# Side-chain choices in a minibinder for Prevotella RecO

The target was RecO, a DNA repair protein from Prevotella. The site combined loops and a helical stretch from the first half of its chain with a helix near its C-terminus.

Target sequence: MLVNTRAIVLNTLKYGESQVIADLLTEEYGRLSFIISVTRSRRSVRKTPMLQPLTILSVCFDHRPQRRLGRIKEATVAFPAVSIPFDARKLSIALFIAEFTSYATRSEQRDDCLYAFVENSIRWLDACQGDFANFHIVYMLHLTRFVGFFPNLYDAQDDACFDMRGGCFVDNAPPHPDFLPPHEASKIKLLMRLSYATMHLLAISRQERGRILDVILTYYRLHQPDFPEMKSLPVLRTLFV

The binder had 71 residues and faced the site with two helices.

Starting sequence: MTREEEYFAQYNAIFDEAQRVMKQLVEAVEELKAAGNDKKLRKKIRAKIDRILAKLRKVRRKHNELQEKYS

Here is the predicted structure of the unmutated complex.
Amino acid sequence: MLVNTRAIVLNTLKYGESQVIADLLTEEYGRLSFIISVTRSRRSVRKTPMLQPLTILSVCFDHRPQRRLGRIKEATVAFPAVSIPFDARKLSIALFIAEFTSYATRSEQRDDCLYAFVENSIRWLDACQGDFANFHIVYMLHLTRFVGFFPNLYDAQDDACFDMRGGCFVDNAPPHPDFLPPHEASKIKLLMRLSYATMHLLAISRQERGRILDVILTYYRLHQPDFPEMKSLPVLRTLFV
Amino acid sequence: MTREEEYFAQYNAIFDEAQRVMKQLVEAVEELKAAGNDKKLRKKIRAKIDRILAKLRKVRRKHNELQEKYS
């Protein structure tokens, strides 16, 4: 049956001479993978490159639930980016966020709120003309609400530890090594309460931001044991910082 | 060609150039990782990365100029 959905490009893999396998987060059907022929006429004036990570598409395809790998009938760019493809720092964040989201959501079913969060995050980054240094860590922390381990902020005192295994704040260091002392725990607490519009109010150093990033990745690995090594991290560290 | 067709032809060319430059940049970062502790090689690769970043800034200016022309 031919269907239409918005979709976000999370990953592409070259396949032979003229094909690409694309992993998409679709609005209507969750995670889907497609094989796409990429042979293009040089004379086409209406083609827009569609396979950059975090590109937002409108796709038409023959939906067959028994197939692992679909074929797109038609795809168009639904949101023509104005800055992400052309700004080295934003593009490095987009590569990282696409890879991160691909791993974090690969087992997720269709979720309208997850899709809206990812699309709105892309739109915010693209439109941002100011400070976006904390964007990726705020994104990663907020994504936890959609993958089942959003930190419990109930007892959010400044002197609490953060138990990374439990996803909660505790009065004393737990009897295992996977916890944050109060200084670091308080920064996670603050970041969980910030939005993209307010995250610039948290002044942290490049070194602190790098440590927080490592902590969030560890938190994900504790709750998703098969979470792979991030291949885009060297690019992000080289270009963004 | 129509004005719209002229715009998208130029937009797509600039987008394709940005994509090619970004691919070169990712490859250079992987070379840097692979160089390990070779300080001379790492310095050479970082200089290559700086040149690639300059190319991307030029592409960004082309895109900004296109937007101004058709705004």

Every structure and outcome described here came from computational prediction, and none was measured. Each candidate was made from the best design so far and compared with it. All replacements were in the binder.

## 1. A9I + N12D

On binder helix 1, A9 rested against target V45, which N12 only grazed. Replacing both left predicted affinity about the same, and neither change was kept. D12 lay against target R46 and P49 and formed a salt bridge with R46, while I9 found no lasting partner. The gain and loss may have cancelled, or both may have mattered little.

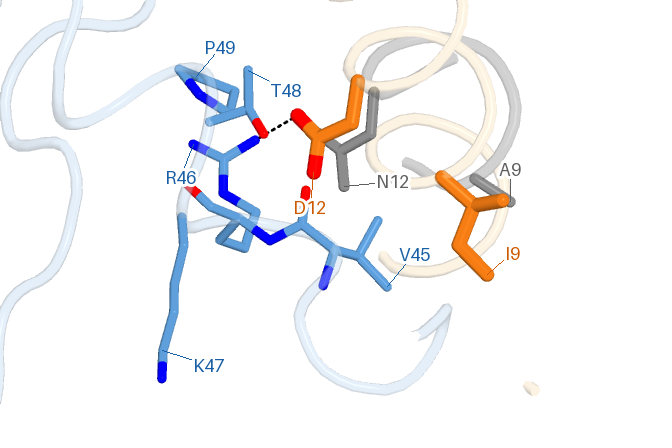
A9I + N12D near target V45 to P49, with old side chains in gray, new ones in orange and target residues in blue. The close-ups each come from a single predicted structure, whose polar contacts are dashed; the text counts only contacts that most of the models share.

## 2. V29M + K33G

Further along helix 1, V29 sat against target P234, V235 and T238, while K33 brushed P234. The pair was predicted to destabilize the complex and was dropped. The binder could no longer be placed reliably, so new contacts could not be assigned. Methionine may have been too long, or glycine may have loosened the helix.

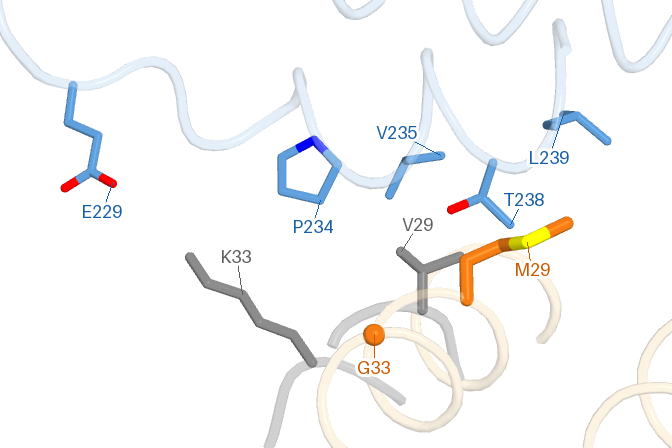
V29M + K33G with target E229, P234, V235, T238 and L239.

## 3. V29N

Here binder V29 alone was replaced, in its position against target P234, V235 and T238. Predicted affinity fell sharply, so valine stayed. No dependable binding geometry emerged. Asparagine is close to valine in size but polar and less favorable in a helix, and burying its amide against a largely nonpolar patch was probably costly.

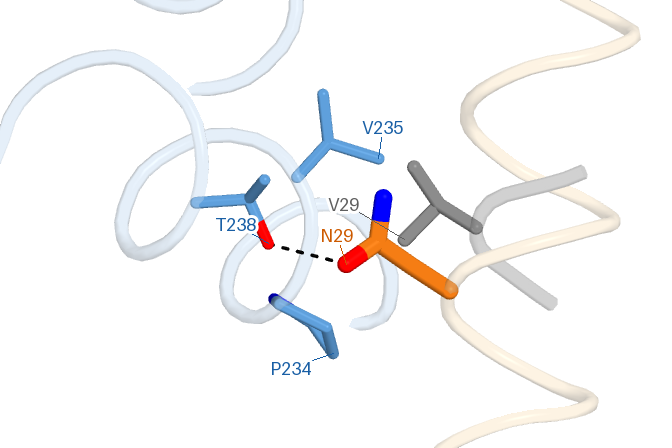
V29N beside target P234, V235 and T238.

## 4. M22Y

M22, midway along binder helix 1, contacted target L91. With tyrosine there, the modelled interaction got much stronger, and this became the best design so far. Y22 reached target S92 and L95 as well as L91, suggesting that a broad, rigid ring covered this helical surface better than a slender methionine. Elsewhere, binder F8 and Y11 gained contact with target T48, and Y11 with P49, while binder A18 and L56 eased away from target F86 and A88, respectively.

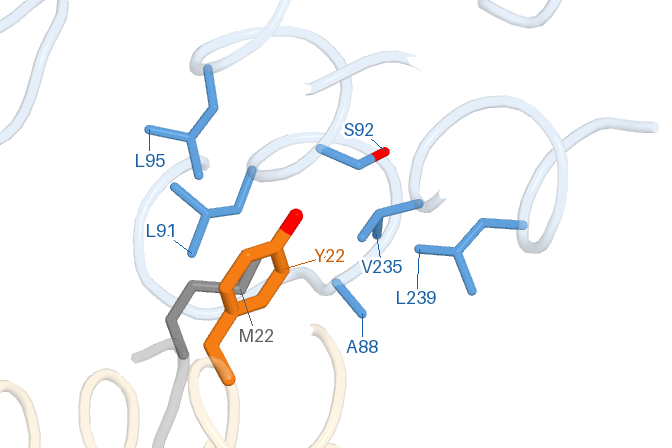
M22Y among target A88, L91, S92, L95, V235 and L239.

## 5. F8W + Y22F

Binder F8 lay against target V45, R46 and T48, and Y22 against L91, S92 and L95. By the model, this candidate was about as likely to bind as before, and it was not adopted. F22 kept the tyrosine's partners, which suggests that the ring mattered more than the hydroxyl. W8 only skimmed target R46, and binder Y11 and N12 lost contacts with that same loop.

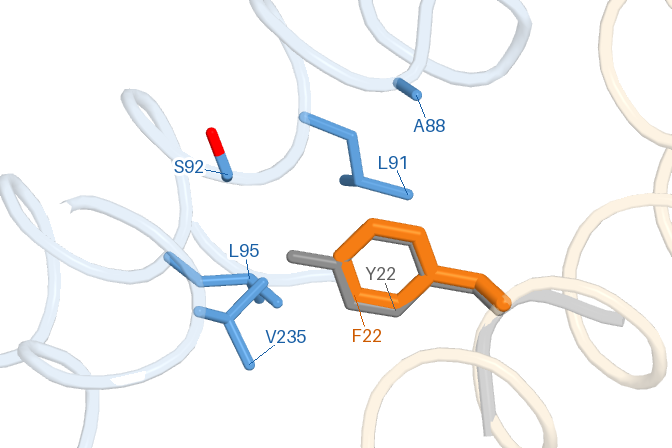
Y22F with target A88, L91, S92, L95 and V235.

## 6. V29L

Leucine added one carbon to binder position 29, where valine met target P234, V235 and T238. The replacement was predicted to destabilize the complex greatly and was discarded. The binder's placement was again uncertain. Since leucine is hydrophobic and favors helices, shape was the likely problem: taken together, the variants suggest that this patch suited a side chain both compact and nonpolar.

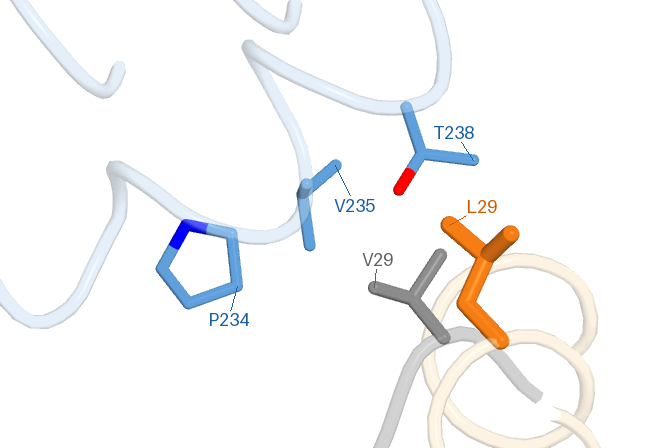
V29L facing target P234, V235 and T238.

## 7. L56M + R60K

On binder helix 2, L56 made only glancing contact with target F86 and A88, while R60 lay against F86 and D87 and formed a salt bridge with D87. Predicted affinity rose, and both replacements were carried forward. M56 settled against F86 and A88, and K60 preserved the salt bridge without arginine's other contacts. Flexible methionine may have fitted better than branched leucine, but neither replacement was tested alone.

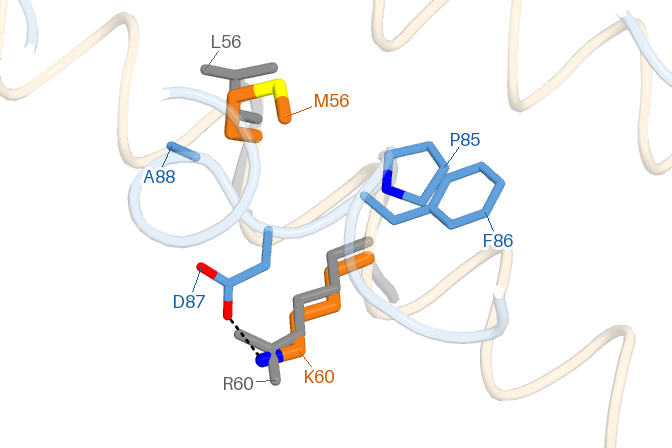
L56M + R60K beside target P85, F86, D87 and A88.

## 8. E6R

E6, near the binder's N-terminus, had no persistent contact with the target. Reversing its charge left the modelled interaction essentially unchanged, and glutamate was retained. R6 found no partner either, so the position probably lay too far from RecO for its charge to matter.

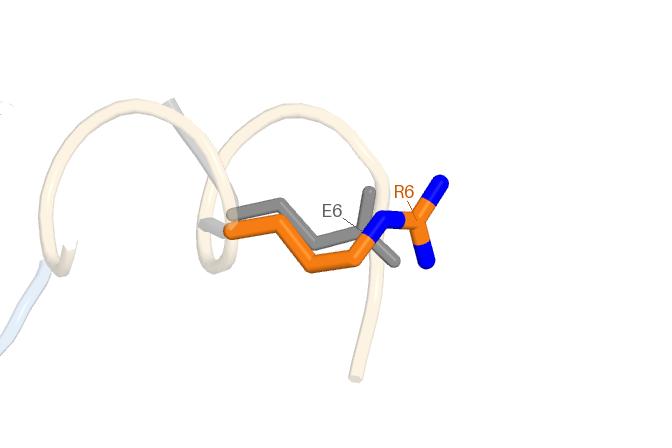
E6R, with no target residue near enough to be drawn.

## 9. H63M

H63 on binder helix 2 touched target V82 and F86 and made a hydrogen bond to the V82 backbone. Methionine was predicted to stabilize the complex and joined the best design so far. M63 lost the hydrogen bond but kept both neighbors, while binder Y11 gained contact with target P80, and binder V59 with target F86. A pliable, nonpolar side chain probably suited this hydrophobic surface well enough to outweigh the lost bond.

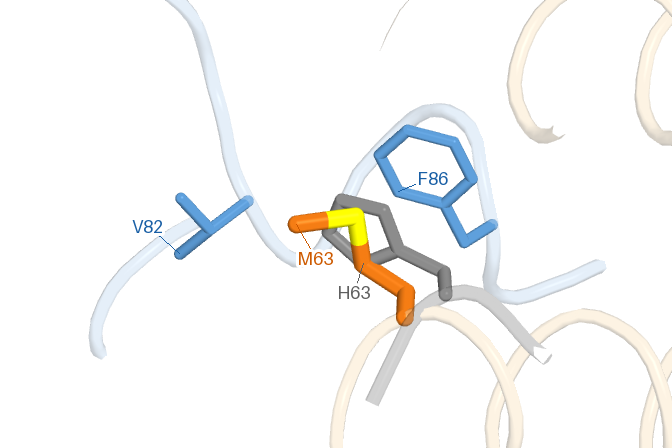
H63M next to target V82 and F86.

## 10. E4F

Binder E4 had formed a salt bridge with target R46 in the starting design, but by now had no regular partner. With phenylalanine, predicted affinity held level, and the change was set aside. The ring made no lasting contact, apparently having no surface to bury itself against.

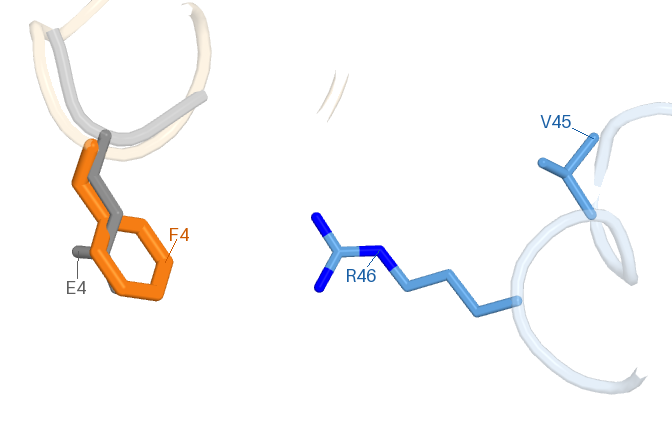
E4F with target V45 and R46.

## 11. V21I + V26I

Two valines on binder helix 1 were enlarged: V21, which had no consistent target contact, and V26, which met target V235. The complex was predicted to be about as stable, so both valines remained. I21 stayed off the target, I26 only brushed V235, and binder E5 gained a salt bridge with target R46. The added bulk seemed to offer no better fit.

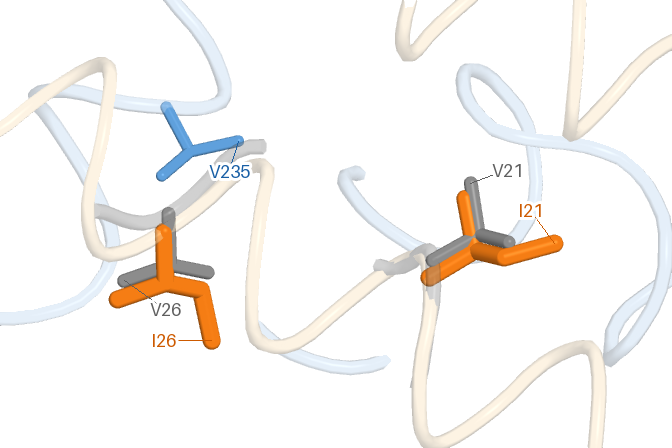
V21I + V26I, shown with target V235.

## 12. E5H

In the best design so far, binder E5 made no sustained contact with RecO. Histidine made no clear difference to predicted affinity and was not kept. H5 just reached target V45, probably too lightly to contribute.

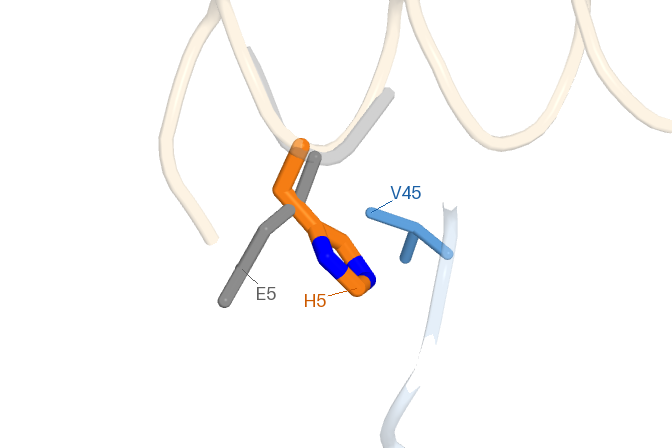
E5H near target V45.

## 13. Y7A + I14W

On binder helix 1, Y7 grazed target V82 and I14 pressed against target F86. The candidate was less likely to bind, by the model, and was rejected. A7 had no stable contact, and W14 scarcely met F86. Binder F8 and Y11 also lost their packing against target P80, and Y11 against A81, although binder K60 gained contact with F86. Tryptophan may have been too bulky for its place, but removing the tyrosine could also have contributed.

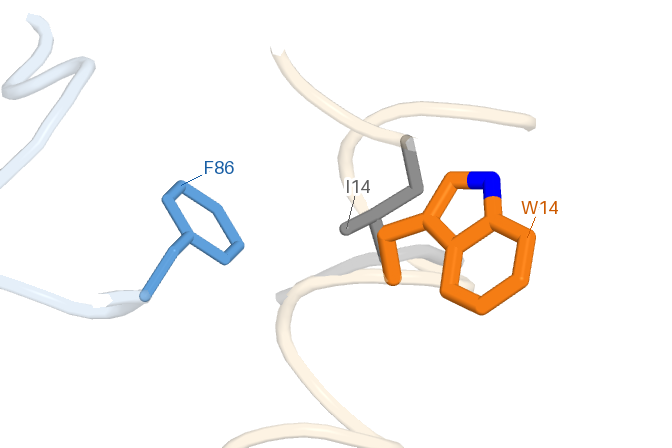
I14W beside target F86.

## 14. D16E + I49E

Binder D16 on helix 1 lightly touched target P49, and binder I49 on helix 2 did the same with target T238. The modelled interaction was about as strong after replacement, and the pair was not retained. E16 had no regular partner, E49 remained marginal at T238, and binder L25 lost contact with target V235. Both replaced positions probably lay on the rim, where a charge could stay in water.

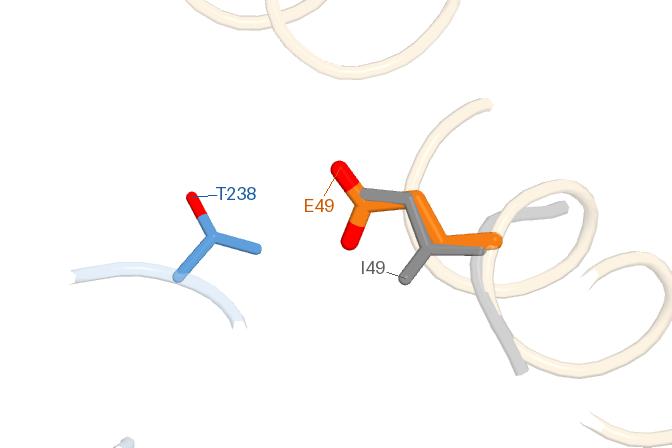
I49E near target T238.

## 15. F15Y + L25F

On binder helix 1, F15 contacted target P49, Q52, P85 and F86, while L25 met target V235 and L239. Predicted affinity hardly moved, and neither replacement was carried forward. Y15 lost P49, whereas F25 added T238. Elsewhere, binder Y22 traded packing against target S92 for a hydrogen bond, binder K60 drew against target D87, and binder V59 left F86. The contacts appeared to be rearranged without net benefit.

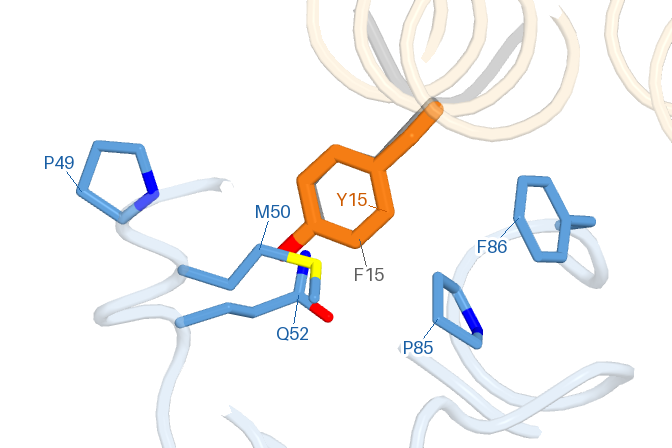
F15Y among target P49, M50, Q52, P85 and F86.

## The final design

The best design overall was candidate 9, carrying M22Y + L56M + R60K + H63M. Its predicted affinity was far above that of the starting design, and its interface was modelled with confidence.

Final sequence: MTREEEYFAQYNAIFDEAQRVYKQLVEAVEELKAAGNDKKLRKKIRAKIDRILAKMRKVKRKMNELQEKYS

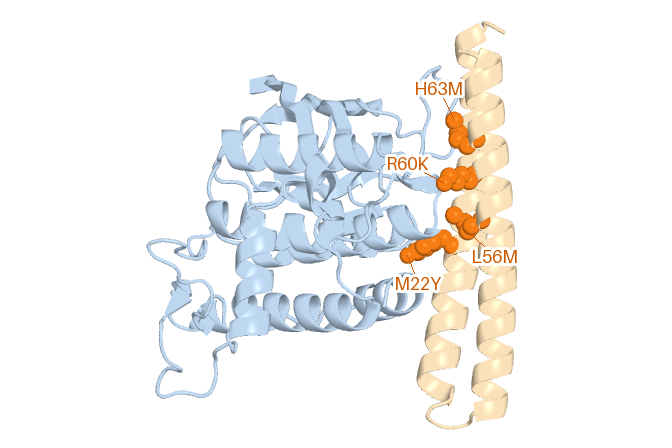
The whole final complex, with the target in pale blue, the binder in pale orange and side chains that differ from the start as orange spheres.

## What RecO wants from a binder

The predictions favored a largely hydrophobic face spanning both binder helices. The largest gain came from an aromatic ring at binder position 22, against target L91, S92 and L95. Tyrosine supplied it, and phenylalanine appeared comparable in a paired replacement. At the target's C-terminal helix, the model preferred compact valine at binder position 29, alongside L25, V26 and L53.

Target F86 was surrounded by nonpolar binder residues I14, F15, M56, V59 and M63. Methionine was favored over histidine at 63, and M56 was favored together with K60, which kept a positive charge beside target D87. Binder Y11 and N12 added hydrogen bonds to the target backbone at A81 and K47, respectively.

The predictions argued against longer or polar side chains at binder position 29, and against Y7A + I14W. Replacements at binder positions 4 to 6 brought no predicted benefit, nor did the candidates that added a salt bridge to target R46.